The target was a bacterial response regulator.

Target sequence: MPNKILIVEDNDNNRRLFQDILSFHGHEVAVASDGQEGVALARQLMPDLVLMDIQMPGMDGMSAGCQLKADPATRGLRIIALTSFAMQGDEAKFLAAGFDGYLSKPVSTRELPILVKKWLEATP

Starting nanobody, numbered sequentially along the chain: QVQLQESGGGLVQAGGSLRLSCAKSGRPSSDYSYGWFRQAPGKEREFVAAILSVGDITNYADSVKGRFTILRDKGMNTAYLQMNSLEPEDTAVYYCAAHRYGGSSGRSKIFWGQGTQVTVSS

Modelled complex:
């Protein structure tokens, strides 16, 4: 049975890219173009994994992730931050917000399916 | 329903070349991305190469990078895999796949071809 992945990303080319690659690797992939849509779809779909771009206009990914983690219905979702941040302490911010991991941009299209598989397999 | 037909497989000596073709049925469309996968006996199907609908961005497995080239002809609903410097380890059934961006539906679907055998003799 395929795993469900939600990608929240404001860049149209990146949304298409990520859906294409992960669909080729056997996943069901939905996309959202902003944080508000991302929160709504996460609630509707209850995906096995959320890839959340942090730097988005409007409701940013940190706010969207925090909202999902604050809601008992969605706090169990596995949410990985997509971020350009390379500063020391960025990981601590994501952990404090309840994110389950992060991935530095630019995202390698070769590595992405491998990393996604690892995250989906990392169950308690 | 989208159907894919591979052709161009066969037997070749190590160091040789082959070009695989994948013809997609239906109206020509620039919305499709194409991928090539391969499966050796007793192994799982593995990714080889993709050419995406966005900007014809290409992506390759490390084992074939520099030797294989994926190409597409949007006007003819066709994708190609040029395979150079073939090695016995490239022996497998090669499958074409196509994907159309599905947006928020989560219902995007991969269409698979029936496969074409490539055998590289030492």
């Amino acid at each position: 049975m395929p795993n469900k992945i939600l990608i929240v990303e404001d860049n149209d080319n990146n949304r298409r890219l990520f859906q294409d690659i992960l669909s080729f690797h056997g996943h069901e992939v939905a996309v959202a173009s902003d944080g508000q849509e991302g929160v709504a779809l996460a609630r509707q779909l209850m995906p096995d994994l959320v890839l959340m771009d942090i730097q988005m206009p409007g409701m940013d990914g940190m706010s969207a992730g925090c909202q999902l983690k604050a809601d008992p219905a969605t706090r169990g979702l596995r949410i990985i931050a997509l971020t350009s941040f390379a500063m020391q302490g960025d990981e601590a911010k994501f952990l404090a917000a309840g994110f389950d991991g992060y991935l530095s941009k630019p995202v390698s299209t070769r590595e992405l399916p491998i990393l996604v598989k690892k995250w989906l397999e990392a169950t308690p | 329903q989208v159907q894919l037909q591979e052709s161009g497989g066969g037997l070749v000596q190590a160091g040789g070349s082959l070009r695989l073709s994948c013809a997609k049925s239906g109206r020509p469309s620039s919305d499709y991305s194409y991928g090539w996968f391969r499966q050796a006996p007793g192994k799982e199907r593995e990714f080889v190469a993709a050419i995406l609908s966005v900007g014809d961005i290409t992506n390759y497995a490390d084992s074939v990078k520099g030797r294989f080239t994926i190409l597409r002809d949007k006007g003819m609903n066709t994708a190609y895999l040029q395979m150079n410097s073939l090695e016995p380890e490239d022996t497998a059934v090669y499958y074409c796949a196509a994907h159309r961006y599905g947006g928020s539906s989560g219902r995007s679907k991969i269409f698979w071809g029936q496969g074409t055998q490539v055998t590289v003799s030492s």

All structures and binding effects were computed rather than measured, and may be mistaken.

Trial 1 introduced G103→Y in the binder's CDR3, where glycine only grazed target Q19, A30 and V31. Our model suggested that this greatly enhanced recognition of the target. The tyrosine packed against target R15, V31, S33 and E37 and hydrogen-bonded to the last two, while binder S104 lost its bond to E37. A large ring with a polar tip probably exploited surface that glycine could not reach. The variant became the reference.

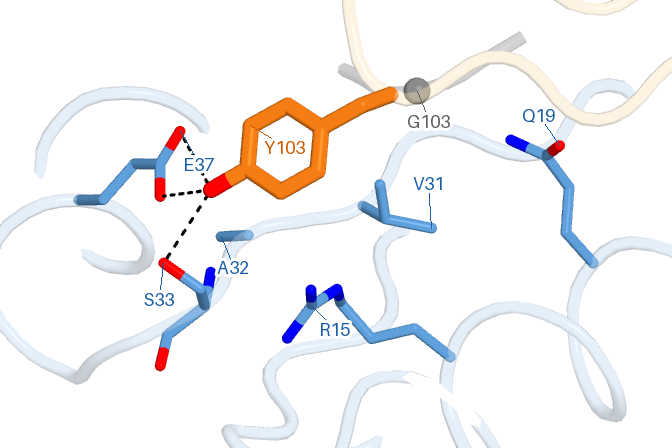
G103→Y near target R15, V31, S33 and E37, with the old side chain gray, the new one orange and target residues blue. Only one of the repeated predictions is pictured each time, with dashes for its possible hydrogen bonds; only those that persist from model to model count as bonds in the text.

Trial 2 made Y101→S in CDR3, replacing a ring that lay against target R16 and Q19. The variant was expected to bind much more weakly than the reference. Serine still touched R16 and hydrogen-bonded to target D20, but the Q19 packing disappeared, as did hydrogen bonds from binder S53, N59 and H99. In this background, one new bond apparently could not offset those losses. The reference was kept.

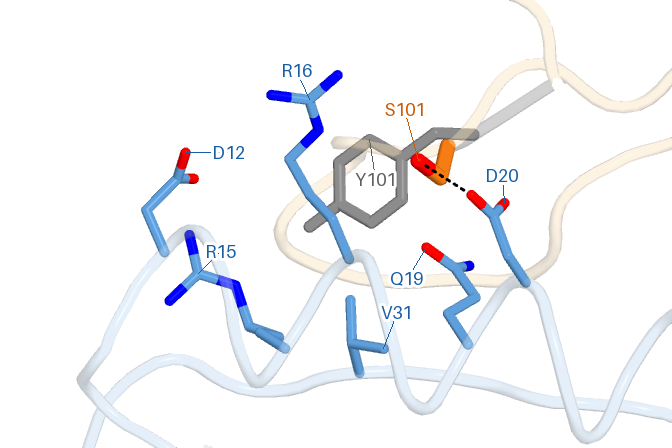
Y101→S near target R16, Q19 and D20.

Trial 3 combined L52→Y in CDR2 with H99→L and Y101→S in CDR3. L52 touched target L17, and Y101 touched R16 and Q19. H99 contacted Q19, D20, S23 and F24, hydrogen-bonding to D20 and S23. With these mutations, the binder was predicted to be a tighter partner. Y52 spread across target L17, D20, I21 and F24, L99 packed on D20 and F24, and S101 hydrogen-bonded to R16 and D20. Better coverage of the hydrophobic helix face, with serine taking over the bond to D20, may explain why a mutation unfavorable alone was accommodated here. No single mutation could be credited, and all three entered the reference.

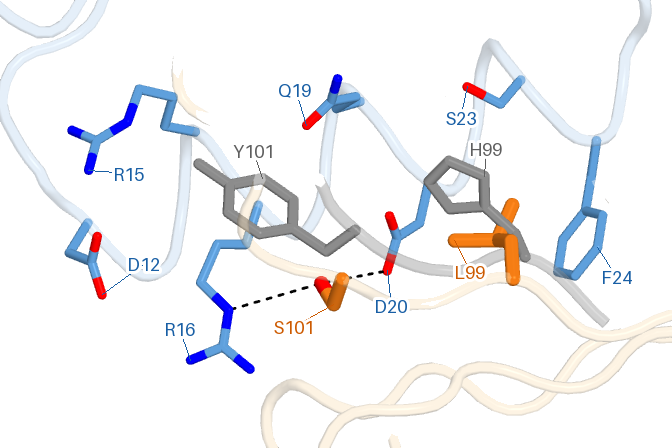
H99→L and Y101→S near target R16, D20, S23 and F24.

Trial 4 tested R107→P in CDR3, where arginine rested against target E28. Introducing proline raised the predicted affinity. It kept the E28 contact, while binder S108 lost a hydrogen bond to target Q19. The contacts did not explain the gain, although proline's restricted backbone may have steadied the loop. The mutation was carried forward into the reference.

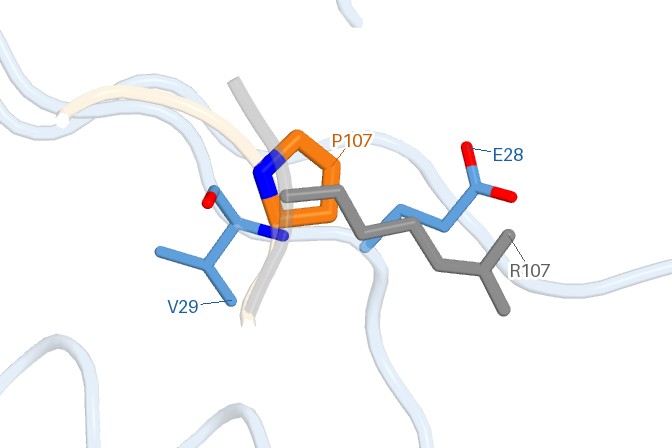
R107→P near target E28 and V29.

Trial 5 made S33→R in the binder's CDR1, where serine hydrogen-bonded to target D20 and packed against D20 and F24. Set against the reference, the variant's computed binding was far inferior. No reliable binding mode emerged. Arginine could in principle pair with aspartate, but was probably too long for this close-fitting site. Serine was retained.

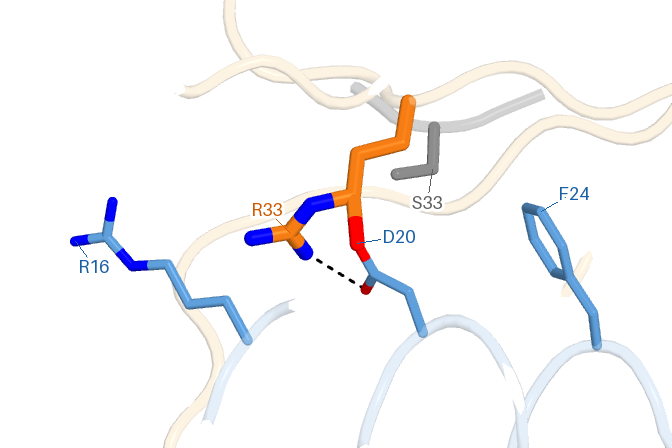
S33→R near target R16, D20 and F24.

Trial 6 examined N59→E in CDR2, where asparagine touched target T109 and hydrogen-bonded to its backbone. Our model suggested that recognition was essentially unaffected. Glutamate instead packed against and hydrogen-bonded to target H25, so one polar contact seemed to substitute for another. The reference did not change.

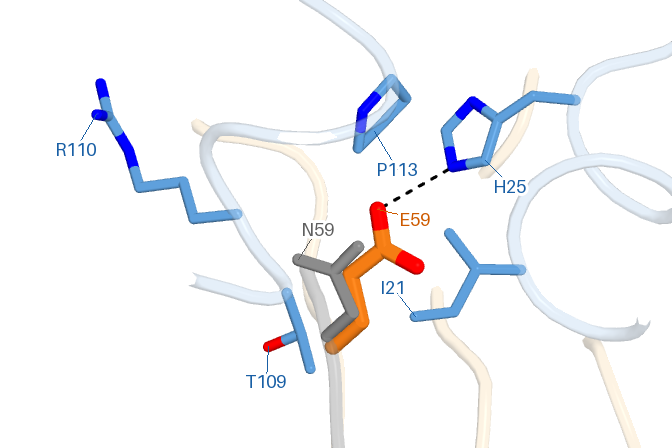
N59→E near target H25, T109 and R110.

Trial 7 combined Y52→L in CDR2 with S105→G and P107→R in CDR3. Y52 covered target L17, D20, I21 and F24, S105 shared a backbone-to-backbone hydrogen bond with V31, and P107 touched E28. The variant was expected to bind much more weakly. L52 lost the D20 contact, G105 lost the V31 bond, and binder I110 no longer packed on target F24, although R107 formed a salt bridge with E28. Thinner packing and a more flexible loop may together have outweighed that charge pair. None of the mutations was kept.

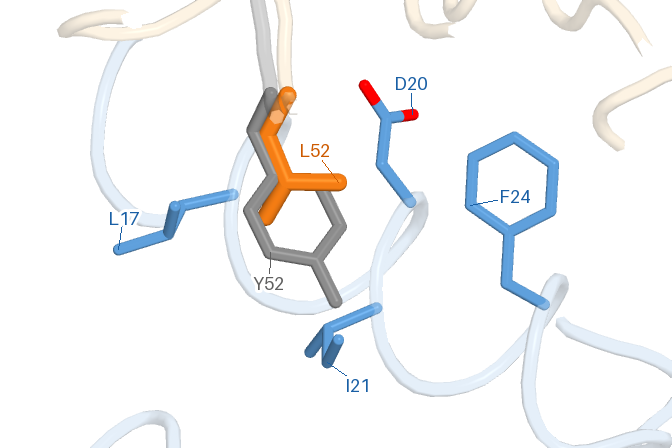
Y52→L near target L17, D20, I21 and F24.

Trial 8 placed A98→M, S101→W and S105→W in CDR3. A98 lay just within reach of target F24, S101 hydrogen-bonded to R16 and D20, and S105 bonded to the V31 backbone. The resulting binder was predicted to be a much looser partner. M98 found no stable contact, W101 merely packed on target R16, and W105 skimmed V31 and L41. The added bulk apparently cost the hydrogen bonds of both serines while providing little packing. The reference stood.

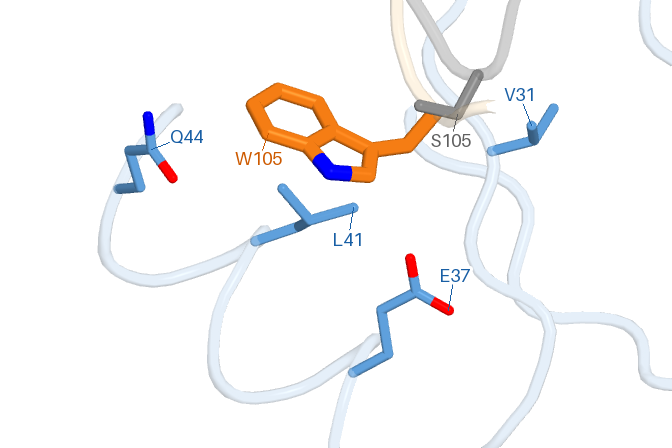
S105→W near target V31, E37 and L41.

Trial 9 combined S53→H and N59→Y in CDR2 with S105→G. The original residues hydrogen-bonded to target R16, the T109 backbone and the V31 backbone, respectively. Introducing the three mutations sharply lowered the predicted affinity. Y59 packed on target H25, R110 and P113 and bonded to the R110 backbone, but H53 only packed on R16 and G105 lost the V31 bond. Binder V54 and S101 also lost interactions with R16, and framework F47 left target H25. These scattered losses probably outweighed the new contacts, and the variant was discarded.

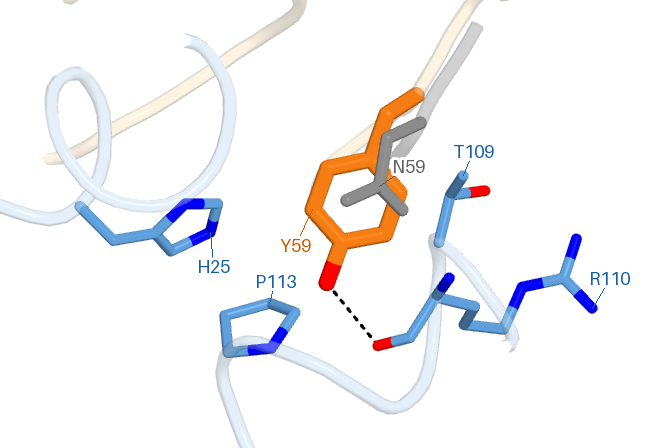
N59→Y near target H25, T109, R110 and P113.

Trial 10 made L99→I, altering the CDR3 leucine that packed on target D20 and F24. The variant's computed binding was about equal to that of the reference. Isoleucine kept the F24 contact but not the one with D20, and binder I110 lost its F24 packing. An aliphatic side chain of the same size evidently sufficed. Leucine remained in the reference.

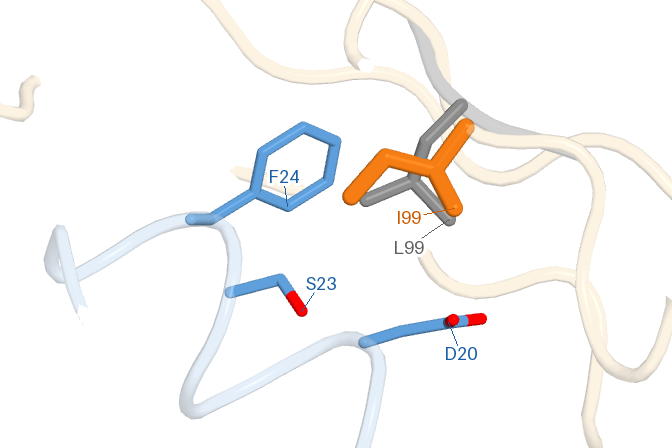
L99→I near target D20, S23 and F24.

Trial 11 tested A97→E at the base of CDR3, where alanine made only marginal contact with target F24. Our model suggested that this severely hindered recognition. Glutamate packed on F24, but binder S105 and G106 lost their backbone hydrogen bonds to target V31 and Q19, and P107 left E28. A larger, charged group beside the hydrophobic ring may have displaced the loop. Alanine was kept.

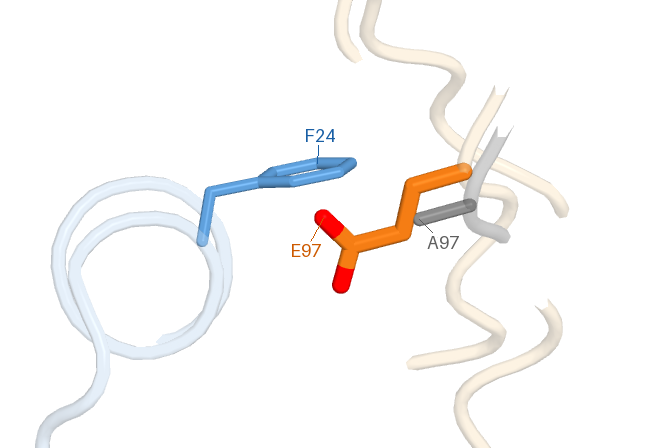
A97→E near target F24.

Trial 12 introduced S105→T at the CDR3 residue whose backbone bonded to that of target V31. The variant was expected to bind about as tightly as the reference. Threonine preserved the bond and added packing on V31. Its extra methyl group thus appeared to fit without contributing much, and it was not adopted.

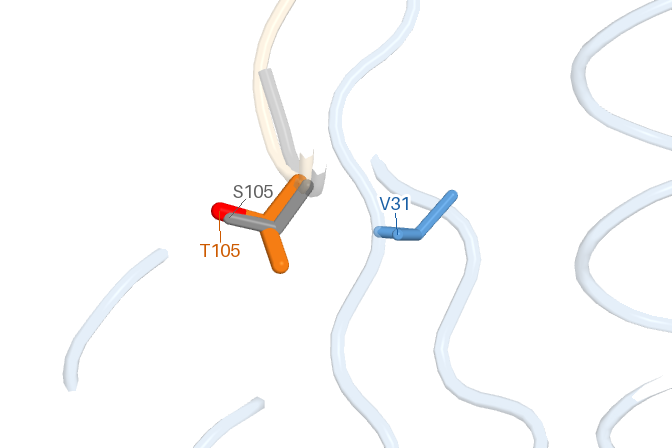
S105→T near target V31.

Trial 13 combined L99→F, S101→V and S105→L in CDR3. L99 packed on target D20 and F24, S101 hydrogen-bonded to R16 and D20, and S105 bonded to the V31 backbone. These mutations were predicted to make the binder a much looser partner. The complex could not be modelled with confidence. Crowding at position 99 and loss of the hydroxyl at 101 were plausible causes, but could not be separated from the change at 105. The reference was unchanged.

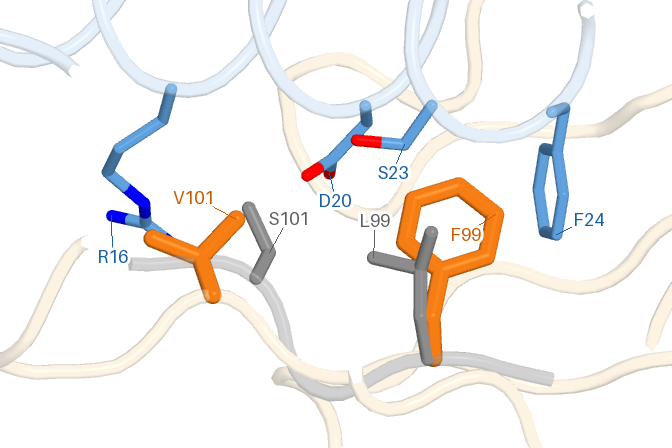
L99→F and S101→V near target R16, D20 and F24, with the variant laid onto the earlier design's pose.

Trial 14 made L99→W alone, again replacing the leucine against target D20 and F24. Introducing tryptophan greatly lowered the predicted affinity. No dependable pose was obtained, suggesting that a site that accommodated leucine or isoleucine lacked room for a double ring. The mutation was dropped.

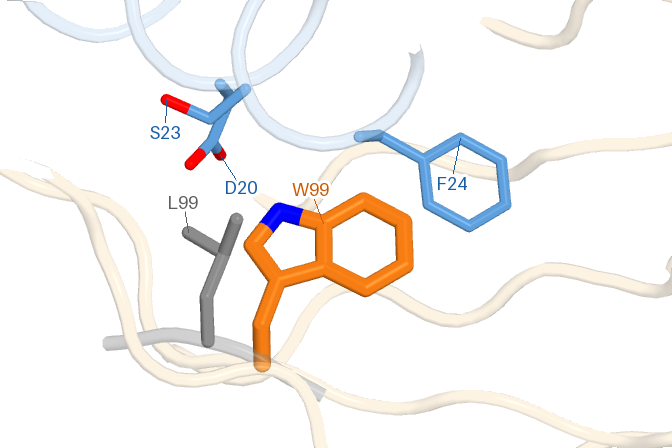
L99→W near target D20, S23 and F24.

Trial 15 combined Y52→T and V54→M in CDR2 with P107→E. Y52 contacted target L17, D20, I21 and F24, V54 contacted N13, R16 and L17, and P107 contacted E28. Computed binding was far inferior to that of the reference. The binder adopted a different pose, with T52 on target H25, M54 on R110 and E107 brushing L17. Removing the tyrosine ring and placing an acid near target E28 may both have disfavored the original arrangement. The reference was retained.

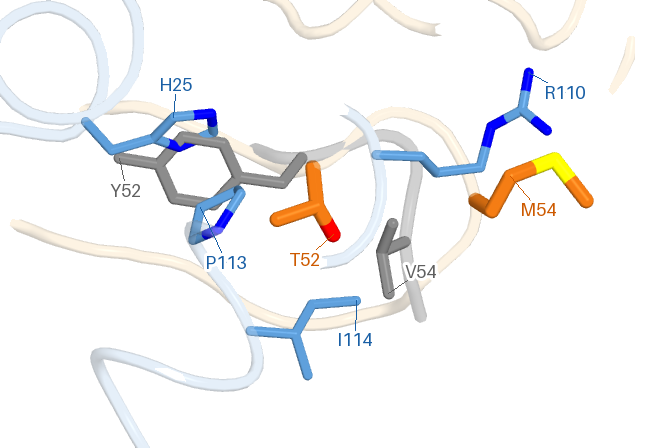
Y52→T and V54→M near target H25 and R110, with the old binder laid onto the new pose.

Trial 16 tested L99→N at the CDR3 position packed against target D20 and F24. Our model suggested that this strongly hindered recognition. Asparagine hydrogen-bonded to D20 and still touched F24, and binder S108 gained a bond to target S23. However, binder S105 and G106 lost their backbone bonds to target V31 and Q19. The small amide was probably a poorer partner for F24 than leucine and let the loop shift. It was not carried forward.

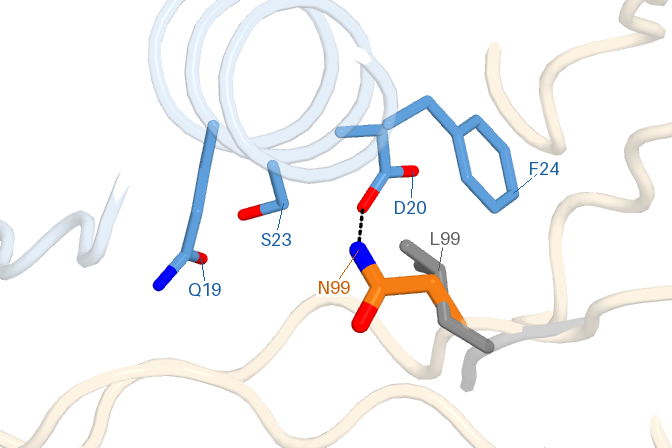
L99→N near target Q19, D20, S23 and F24.

Trial 17 placed S101→Y, G102→E and P107→Y in CDR3. S101 hydrogen-bonded to target R16 and D20, G102 grazed R16, and P107 touched E28. The variant was expected to bind more weakly. Y101 packed on target R16 and Q19, Y107 spread over E28, V29 and A30, and E102 found no lasting partner. The hydrogen bonds of binder S53, S101 and S105 were lost, which the broader packing and a new bond from binder S108 to target D20 apparently did not repay. The reference stood.

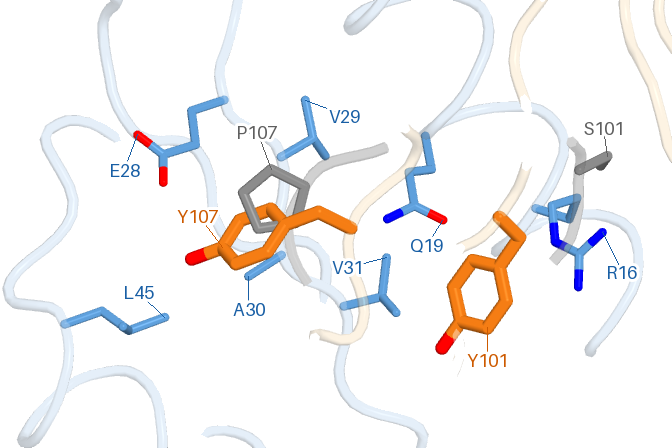
S101→Y and P107→Y near target R16, Q19, E28, V29 and A30.

Trial 18 made Y34→F in CDR1, where tyrosine only just reached target F24. The binder was predicted to be an essentially unchanged partner. Phenylalanine made the same faint contact, suggesting that the hydroxyl mattered little to the interface. Tyrosine was kept.

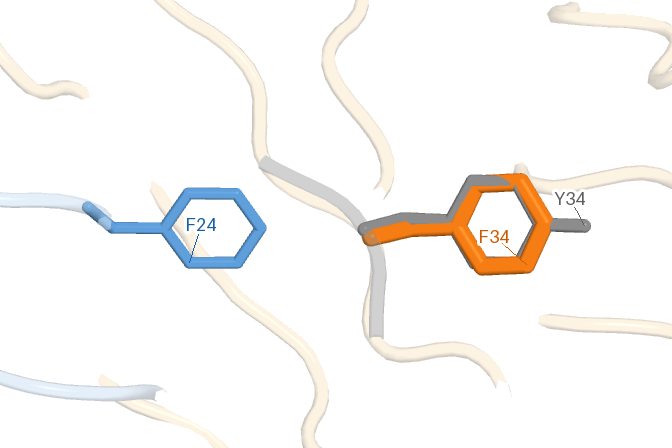
Y34→F near target F24.

The best design was the reference established in trial 4, carrying L52→Y, H99→L, Y101→S, G103→Y and R107→P. Its interface was modelled with confidence, and it was predicted to bind far better than the starting nanobody.

Final sequence: QVQLQESGGGLVQAGGSLRLSCAKSGRPSSDYSYGWFRQAPGKEREFVAAIYSVGDITNYADSVKGRFTILRDKGMNTAYLQMNSLEPEDTAVYYCAALRSGYSSGPSKIFWGQGTQVTVSS

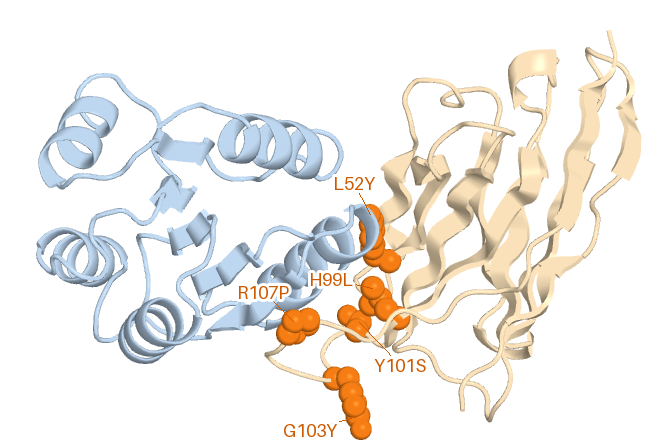
The final complex, with the target pale blue, the binder pale orange and side chains that differ from the start as orange spheres.

Overall, the predictions favored close hydrophobic coverage of the target helix bearing L17, I21 and F24. Binder F37, A50, Y52, L99 and I110 surrounded F24, while V54 and I57 covered L17. Position 99 suited leucine or isoleucine, and tyrosine at 52 belonged to a favorable combination. Target R16 and D20 were met by small hydroxyl side chains at binder positions 33, 53 and 101, although serine at 101 was favored only alongside Y52 and L99.

The predictions also favored a CDR3 whose backbone bonded to target Q19 and V31, with serine or threonine at 105 and proline at 107. Tyrosine at 103 gave a large predicted gain, though its initial contacts were not evident in the final model. Position 59 accepted asparagine or glutamate, and position 34 tyrosine or phenylalanine. The changes to avoid were arginine at 33, glutamate at 97, tryptophan or asparagine at 99, and combinations that traded the loop's hydrogen bonds for bulk or flexibility.